# Side-chain chemistry of a minibinder against a bacterial methyltransferase

The site on the S-adenosyl-L-methionine methyltransferase of a Rhodospirillaceae bacterium posed a mixed chemical problem. Nonpolar side chains on a helix lay beside loops bearing both acidic and basic residues, so a binder had to cover a greasy surface while accommodating charges and backbone groups otherwise satisfied by water. All structures and binding effects described here were computed, not measured.

Target sequence: MSRLDSVIRRLTSQKIVLEWAVDIIRYLDGTVLELGLGNGRTYDHLREILPDRDIYVFEREIAAHPDCIPEKSFQYLGDFRDSLPFAHQVMGANSVLAHLDIGTGEKQVSMQLAEQIAPLVLDLMKDRAIIISDQEIEGWSYMLIQPLESIPKDRIFIYQVAKK

Starting minibinder, 66 residues: MMTEREARKLLYEVLRDLFQRYLKAKKEGDEKEAEKLAKLLKKAAEEVRKGPSKEEMEKLIKELKQ

Each step mutated the current lead, the best binder up to that point.

## Helix 1 and the target's polar loop

In step 1, D17→Q was predicted to make recognition of the target deteriorate sharply. Binder D17 had formed a salt bridge with target K72, whereas neutral glutamine found no lasting partner. Neighbouring binder R16 also lost hydrogen bonds to target Y76 and the Q75 backbone, suggesting that the charge pair helped to position this stretch of helix.

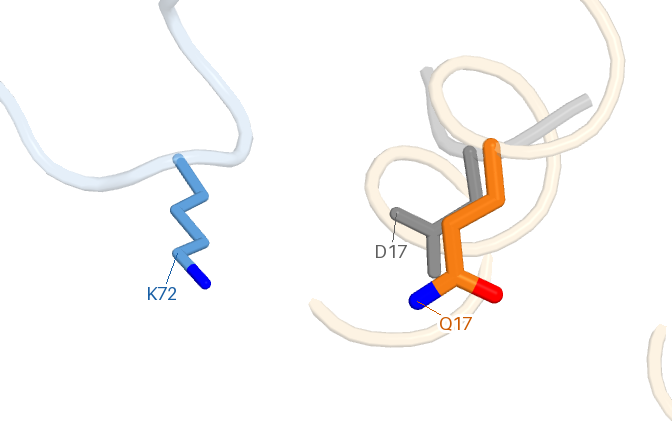
D17→Q beside target K72, with the old side chain gray, the new one orange and target residues blue. Dashes in these pictures mark polar contacts in a single prediction; the text goes by what most predictions agree on, which may be fewer bonds.

Carrying Y12→N in step 2, the binder formed a modelled interaction that roughly matched that of the current lead. Tyrosine had rested against target Y56 and S73, and the smaller asparagine reached only S73. The ring's contact apparently added little, and the starting design was retained.

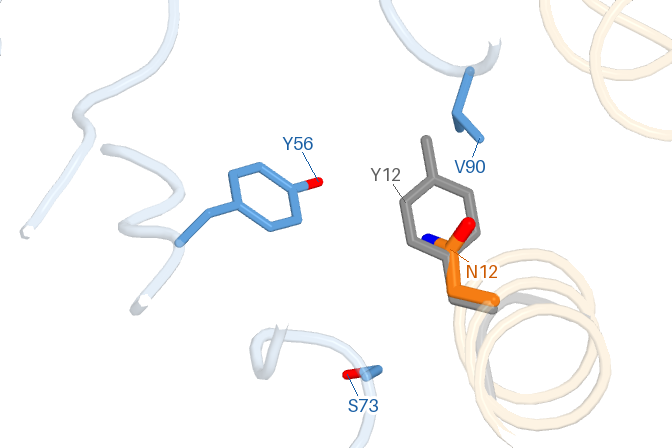
Y12→N with target Y56, S73 and V90.

Step 3, R8→Q, gave a predicted improvement and became the current lead. Neither side chain engaged the target steadily, so the effect was probably indirect. Binder R5 gained a salt bridge with target D54, and binder K9 settled against target S73 and F74, although binder R16 lost its original hydrogen bonds. Removing a positive charge near R5 and K9 may have let them reorient.

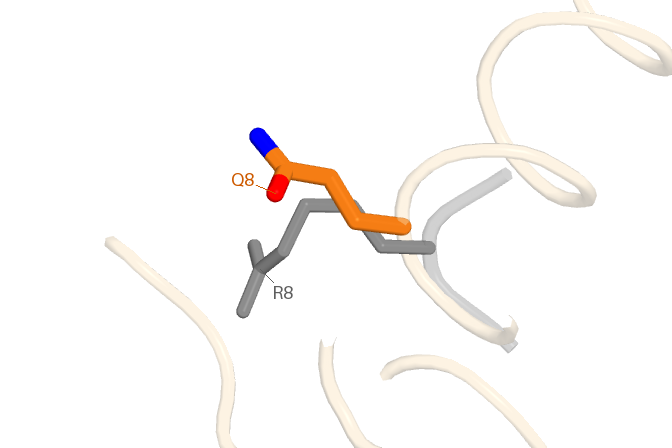
R8→Q, with no target residue near enough to be drawn.

In step 4, M1→N + Y12→N + K26→R left predicted binding about on par with the current lead. Binder position 1 made no stable contact either way, and R26 preserved the salt bridge to target D82. Binder N12 kept target S73 but gave up Y56, V90 and M91, all touched by tyrosine in the current lead. The set was not kept.

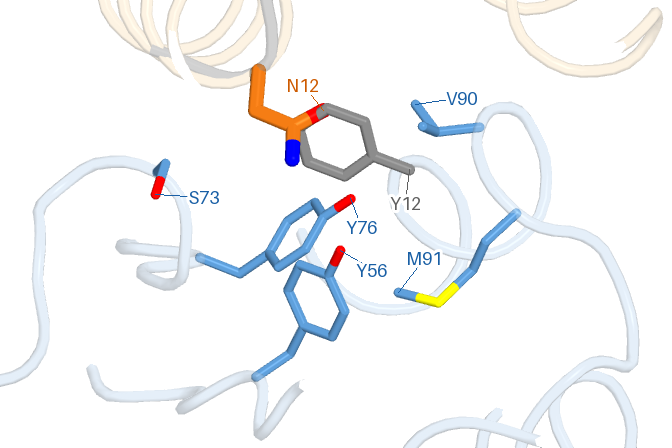
Y12→N with target Y56, S73, Y76, V90 and M91.

Step 5, Y12→N + K26→R + S53→N, was expected to render the binder about equally potent and was also set aside. Binder N12 again shed the ring's wider contacts, this time adding a hydrogen bond to the target S73 backbone. Binder R26 still paired with target D82, while binder loop position 53 stayed unengaged.

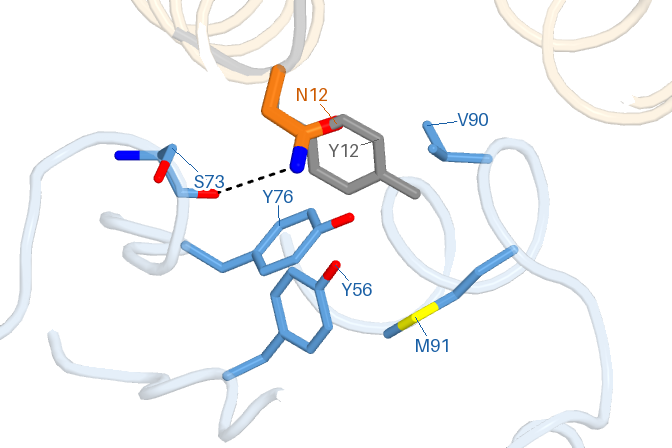
Y12→N in step 5, near target Y56, S73, Y76, V90 and M91.

With K9→Y in step 6, computed recognition deteriorated. Tyrosine kept contact with target S73 and F74 and hydrogen-bonded to target D54, but could not reproduce lysine's salt bridge with target E71. A flexible cation seemed to suit this acidic neighbourhood better than a neutral ring.

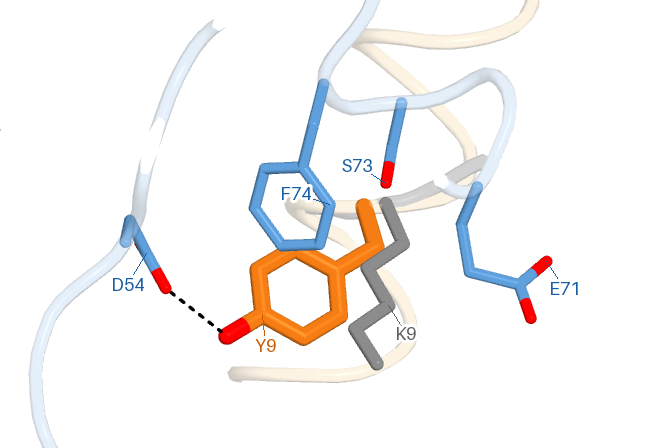
K9→Y with target D54, E71, S73 and F74.

## Both binder helices across the target's helix and loop

Carrying R49→Q in step 7, the binder approximately matched the current lead in predicted strength. From helix 2, arginine had hydrogen-bonded to the backbone of target H88 and Q89 and lain along target residues Q89 to G92. Glutamine retained those bonds but packed only against V90, suggesting that a neutral hydrogen-bond donor sufficed. Arginine was carried forward.

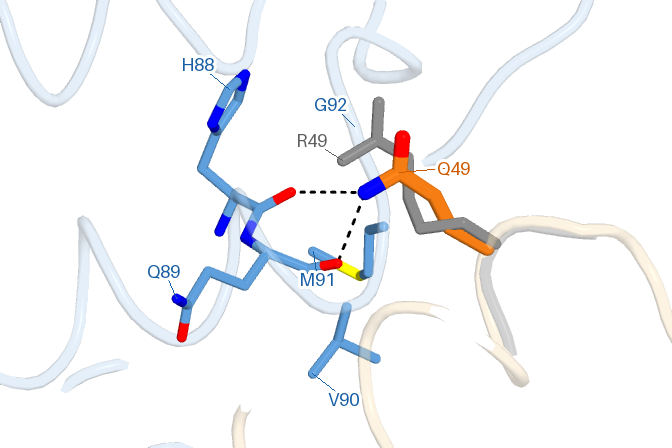
R49→Q with target H88, Q89, V90, M91 and G92.

Step 8, Y12→F + D17→Q + R49→M, was a large predicted regression, and the binder could not be placed reliably. The mutations removed the hydroxyl from the ring beside target Y56, the negative charge that now only grazed target K72, and the donor to the target H88 and Q89 backbone. D17→Q had been damaging alone, but its share here could not be separated.

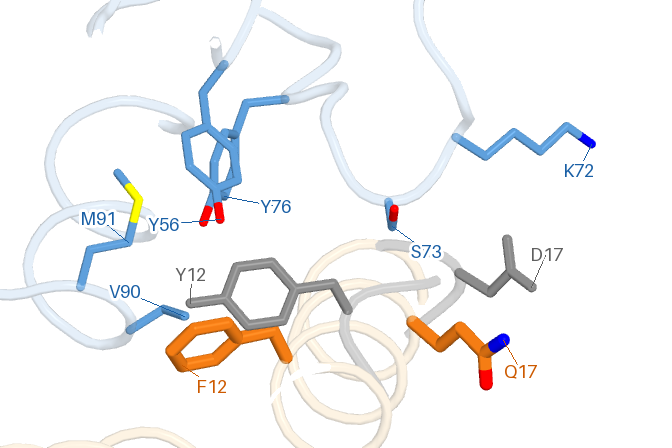
Y12→F + D17→Q with target Y56, K72, S73, Y76, V90 and M91.

In step 9, R16→W gave a binder computed to be far looser than the current lead. Arginine had hydrogen-bonded to target Q75 while lying against the like-charged target K72. Tryptophan removed that repulsion, yet no dependable bound arrangement emerged. Its rigid indole was perhaps too bulky for the space beside the loop.

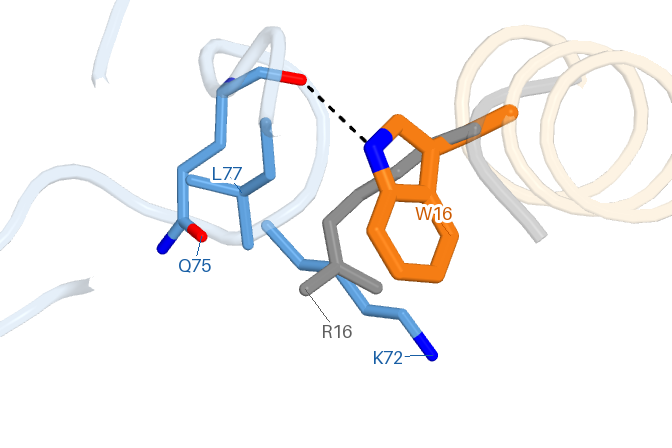
R16→W with target K72, Q75 and L77.

Step 10, Y12→W + A45→T + R49→N, was predicted to render the binder far less potent, with its position on the target unresolved. Binder A45 had fitted against target Q89 and V90, where branched threonine may have been crowded. A larger ring at binder position 12, or a donor at position 49 too short to reach the target backbone, could equally have contributed.

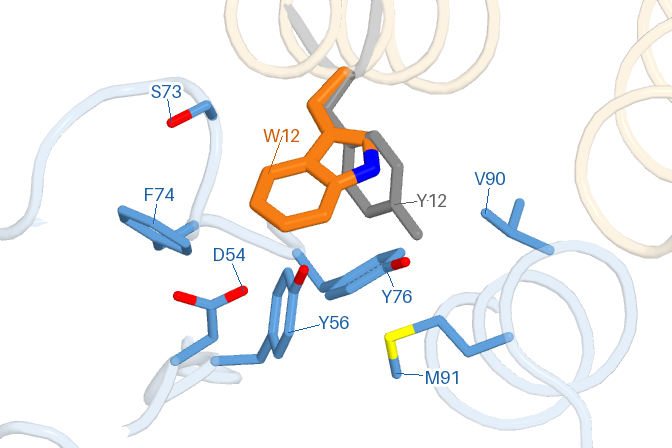
Y12→W laid onto the earlier design's pose, with target D54, Y56, S73, F74, Y76, V90 and M91.

When R5→E + K26→R + L41→F was made in step 11, modelled recognition deteriorated severely and no trustworthy complex was obtained. Binder E5 put an acid where arginine had paired with target D54, and binder F41 enlarged a side chain already touching target F86. Since K26→R had been tolerated in other combinations, repulsion or crowding seemed the likelier cause.

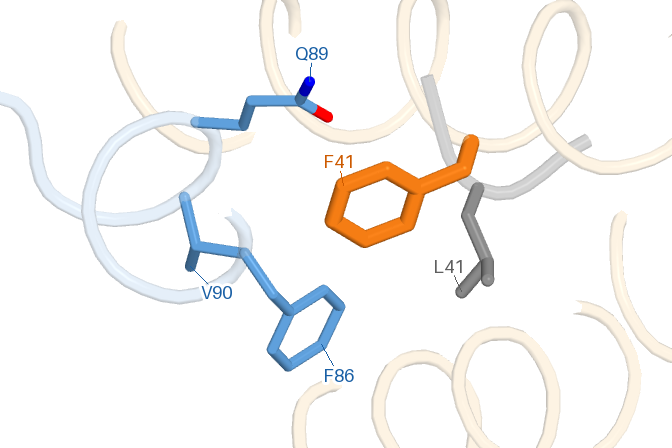
L41→F with target F86, Q89 and V90.

Carrying K9→R in step 12, the binder formed a predicted interaction about as strong as that of the current lead, which was retained. Arginine lay against target S73 and F74 without the E71 salt bridge, and binder R49 lost contact with target Q89 and V90. The missing bridge alone was therefore unlikely to explain tyrosine's poorer result at position 9, where charge or flexibility may have mattered more.

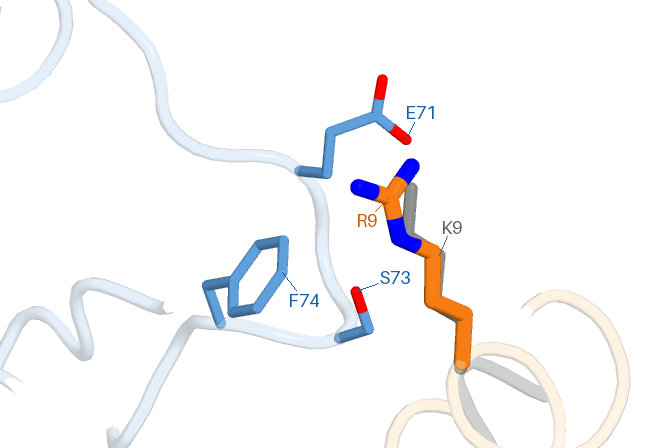
K9→R with target E71, S73 and F74.

## Around target L77, F86 and V90

Step 13, L23→V, brought essentially no predicted change and was not adopted. Leucine had leaned on target D82, whereas the shorter valine merely brushed target L77. Binder Q20 gained packing against L77, and binder R49 lost some along the target helix. Position 23 thus appeared to tolerate a smaller aliphatic residue.

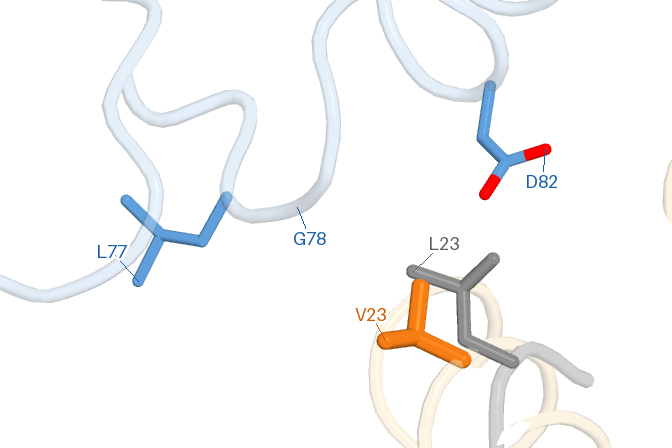
L23→V with target L77, G78 and D82.

In step 14, L15→A left the binder far looser by prediction, without a well-defined placement. Leucine had contacted target V90, which alanine's methyl group probably could not reach. The truncation may also have weakened packing between the binder's own helices.

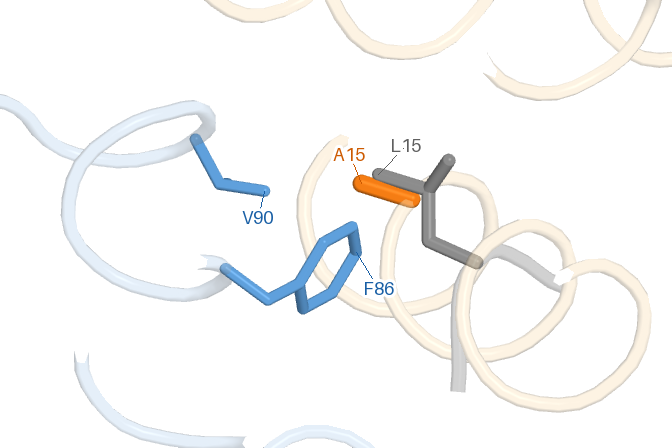
L15→A with target F86 and V90.

Step 15, Q20→Y + L41→M + V48→I, was expected to render the binder less potent. Binder Y20 kept the hydrogen bond to the target L77 backbone and added packing there, M41 stayed on target F86, and I48 met target V90 more fully than valine had. Elsewhere, binder Y12 and R49 lost target M91, and binder R16 lost its bond to target Q75. These mixed changes did not clearly explain the decline.

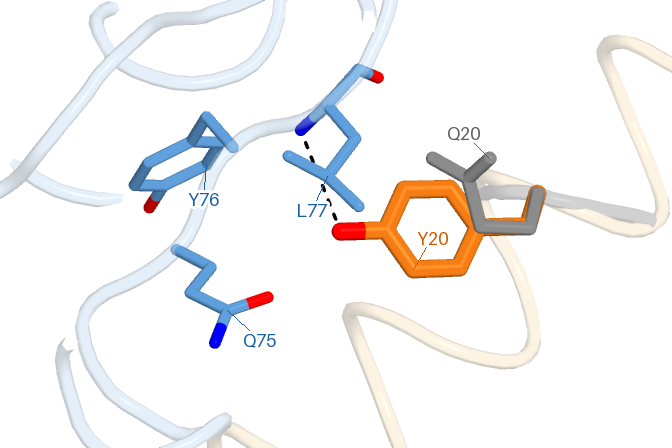
Q20→Y with target Q75, Y76 and L77.

With L15→W + F19→M + A45→M in step 16, predicted recognition deteriorated greatly and the binder sat differently. Binder W15 contacted target P85 and F86 instead of V90. Binder M19 met target Q89, leaving the D82, S83 and F86 surface that phenylalanine had covered, and binder M45 exchanged target V90 for F86. Together, the new shapes apparently did not fit the original arrangement, despite remaining nonpolar.

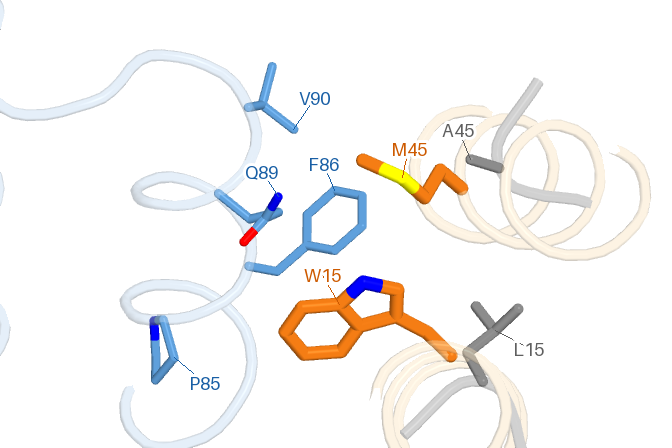
A45→M + L15→W with target P85, F86, Q89 and V90, the old binder laid onto the new pose.

## The middle of helix 1

Carrying Y12→N + R16→G + R21→E in step 17, the binder formed a stronger predicted interaction and became the current lead. Binder N12 kept only target S73, and neither arginine nor glutamate at position 21 engaged the target steadily. Binder G16 gave up the hydrogen bond to target Q75 but also removed bulk and positive charge beside target K72. That relief, without tryptophan's size, was a plausible explanation, although an indirect effect of E21 could not be excluded.

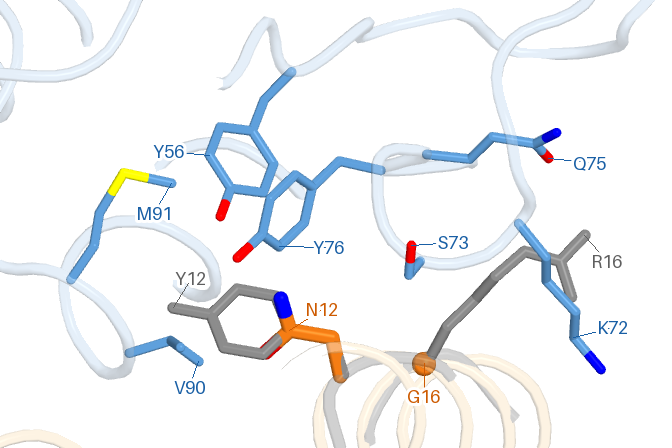
Y12→N + R16→G with target Y56, K72, S73, Q75, Y76, V90 and M91.

Step 18, the reversion N12→Y, produced no appreciable change in computed binding, so asparagine stayed. Tyrosine regained target Y56, V90 and M91 alongside S73, to no evident benefit. This agreed with step 2 and pointed to R16→G, R21→E or both as the source of the preceding gain.

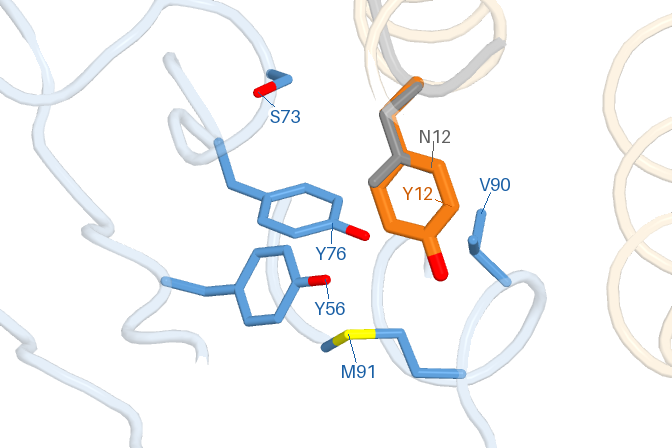
N12→Y with target Y56, S73, Y76, V90 and M91.

## The interface as a whole

The best design, from step 17, carried R8→Q + Y12→N + R16→G + R21→E. It was predicted to bind far better than the starting design, with a confidently modelled interface.

Final sequence: MMTEREAQKLLNEVLGDLFQEYLKAKKEGDEKEAEKLAKLLKKAAEEVRKGPSKEEMEKLIKELKQ

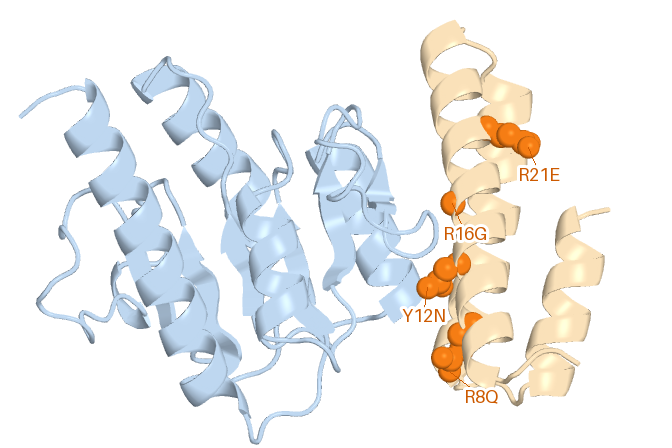
The final complex, with the target pale blue, the binder pale orange and side chains differing from the start as orange spheres.

The predictions favoured a closely fitted nonpolar centre, with binder L15 on target V90, binder F19 and L41 on target F86, and small binder A45 against target Q89 and V90. Of these binder positions, only 15 was tested alone. Around them lay complementary charges: binder D17 opposite target K72, and binder cations at positions 5, 9 and 26 near target D54, E71 and D82, respectively. Binder positions 20 and 49 supplied hydrogen bonds to the target backbone, with glutamine serving about as well as arginine at 49. Binder positions 12 and 23 tolerated smaller residues.

The predictions also favoured neutral glutamine at binder position 8, and glycine at 16 together with glutamate at 21. They disfavoured neutralising binder D17, truncating L15, or placing tyrosine at 9 or tryptophan at 16, as well as combinations that enlarged the central residues or reversed the charge at 5. Additional contact alone did not ensure stronger predicted binding.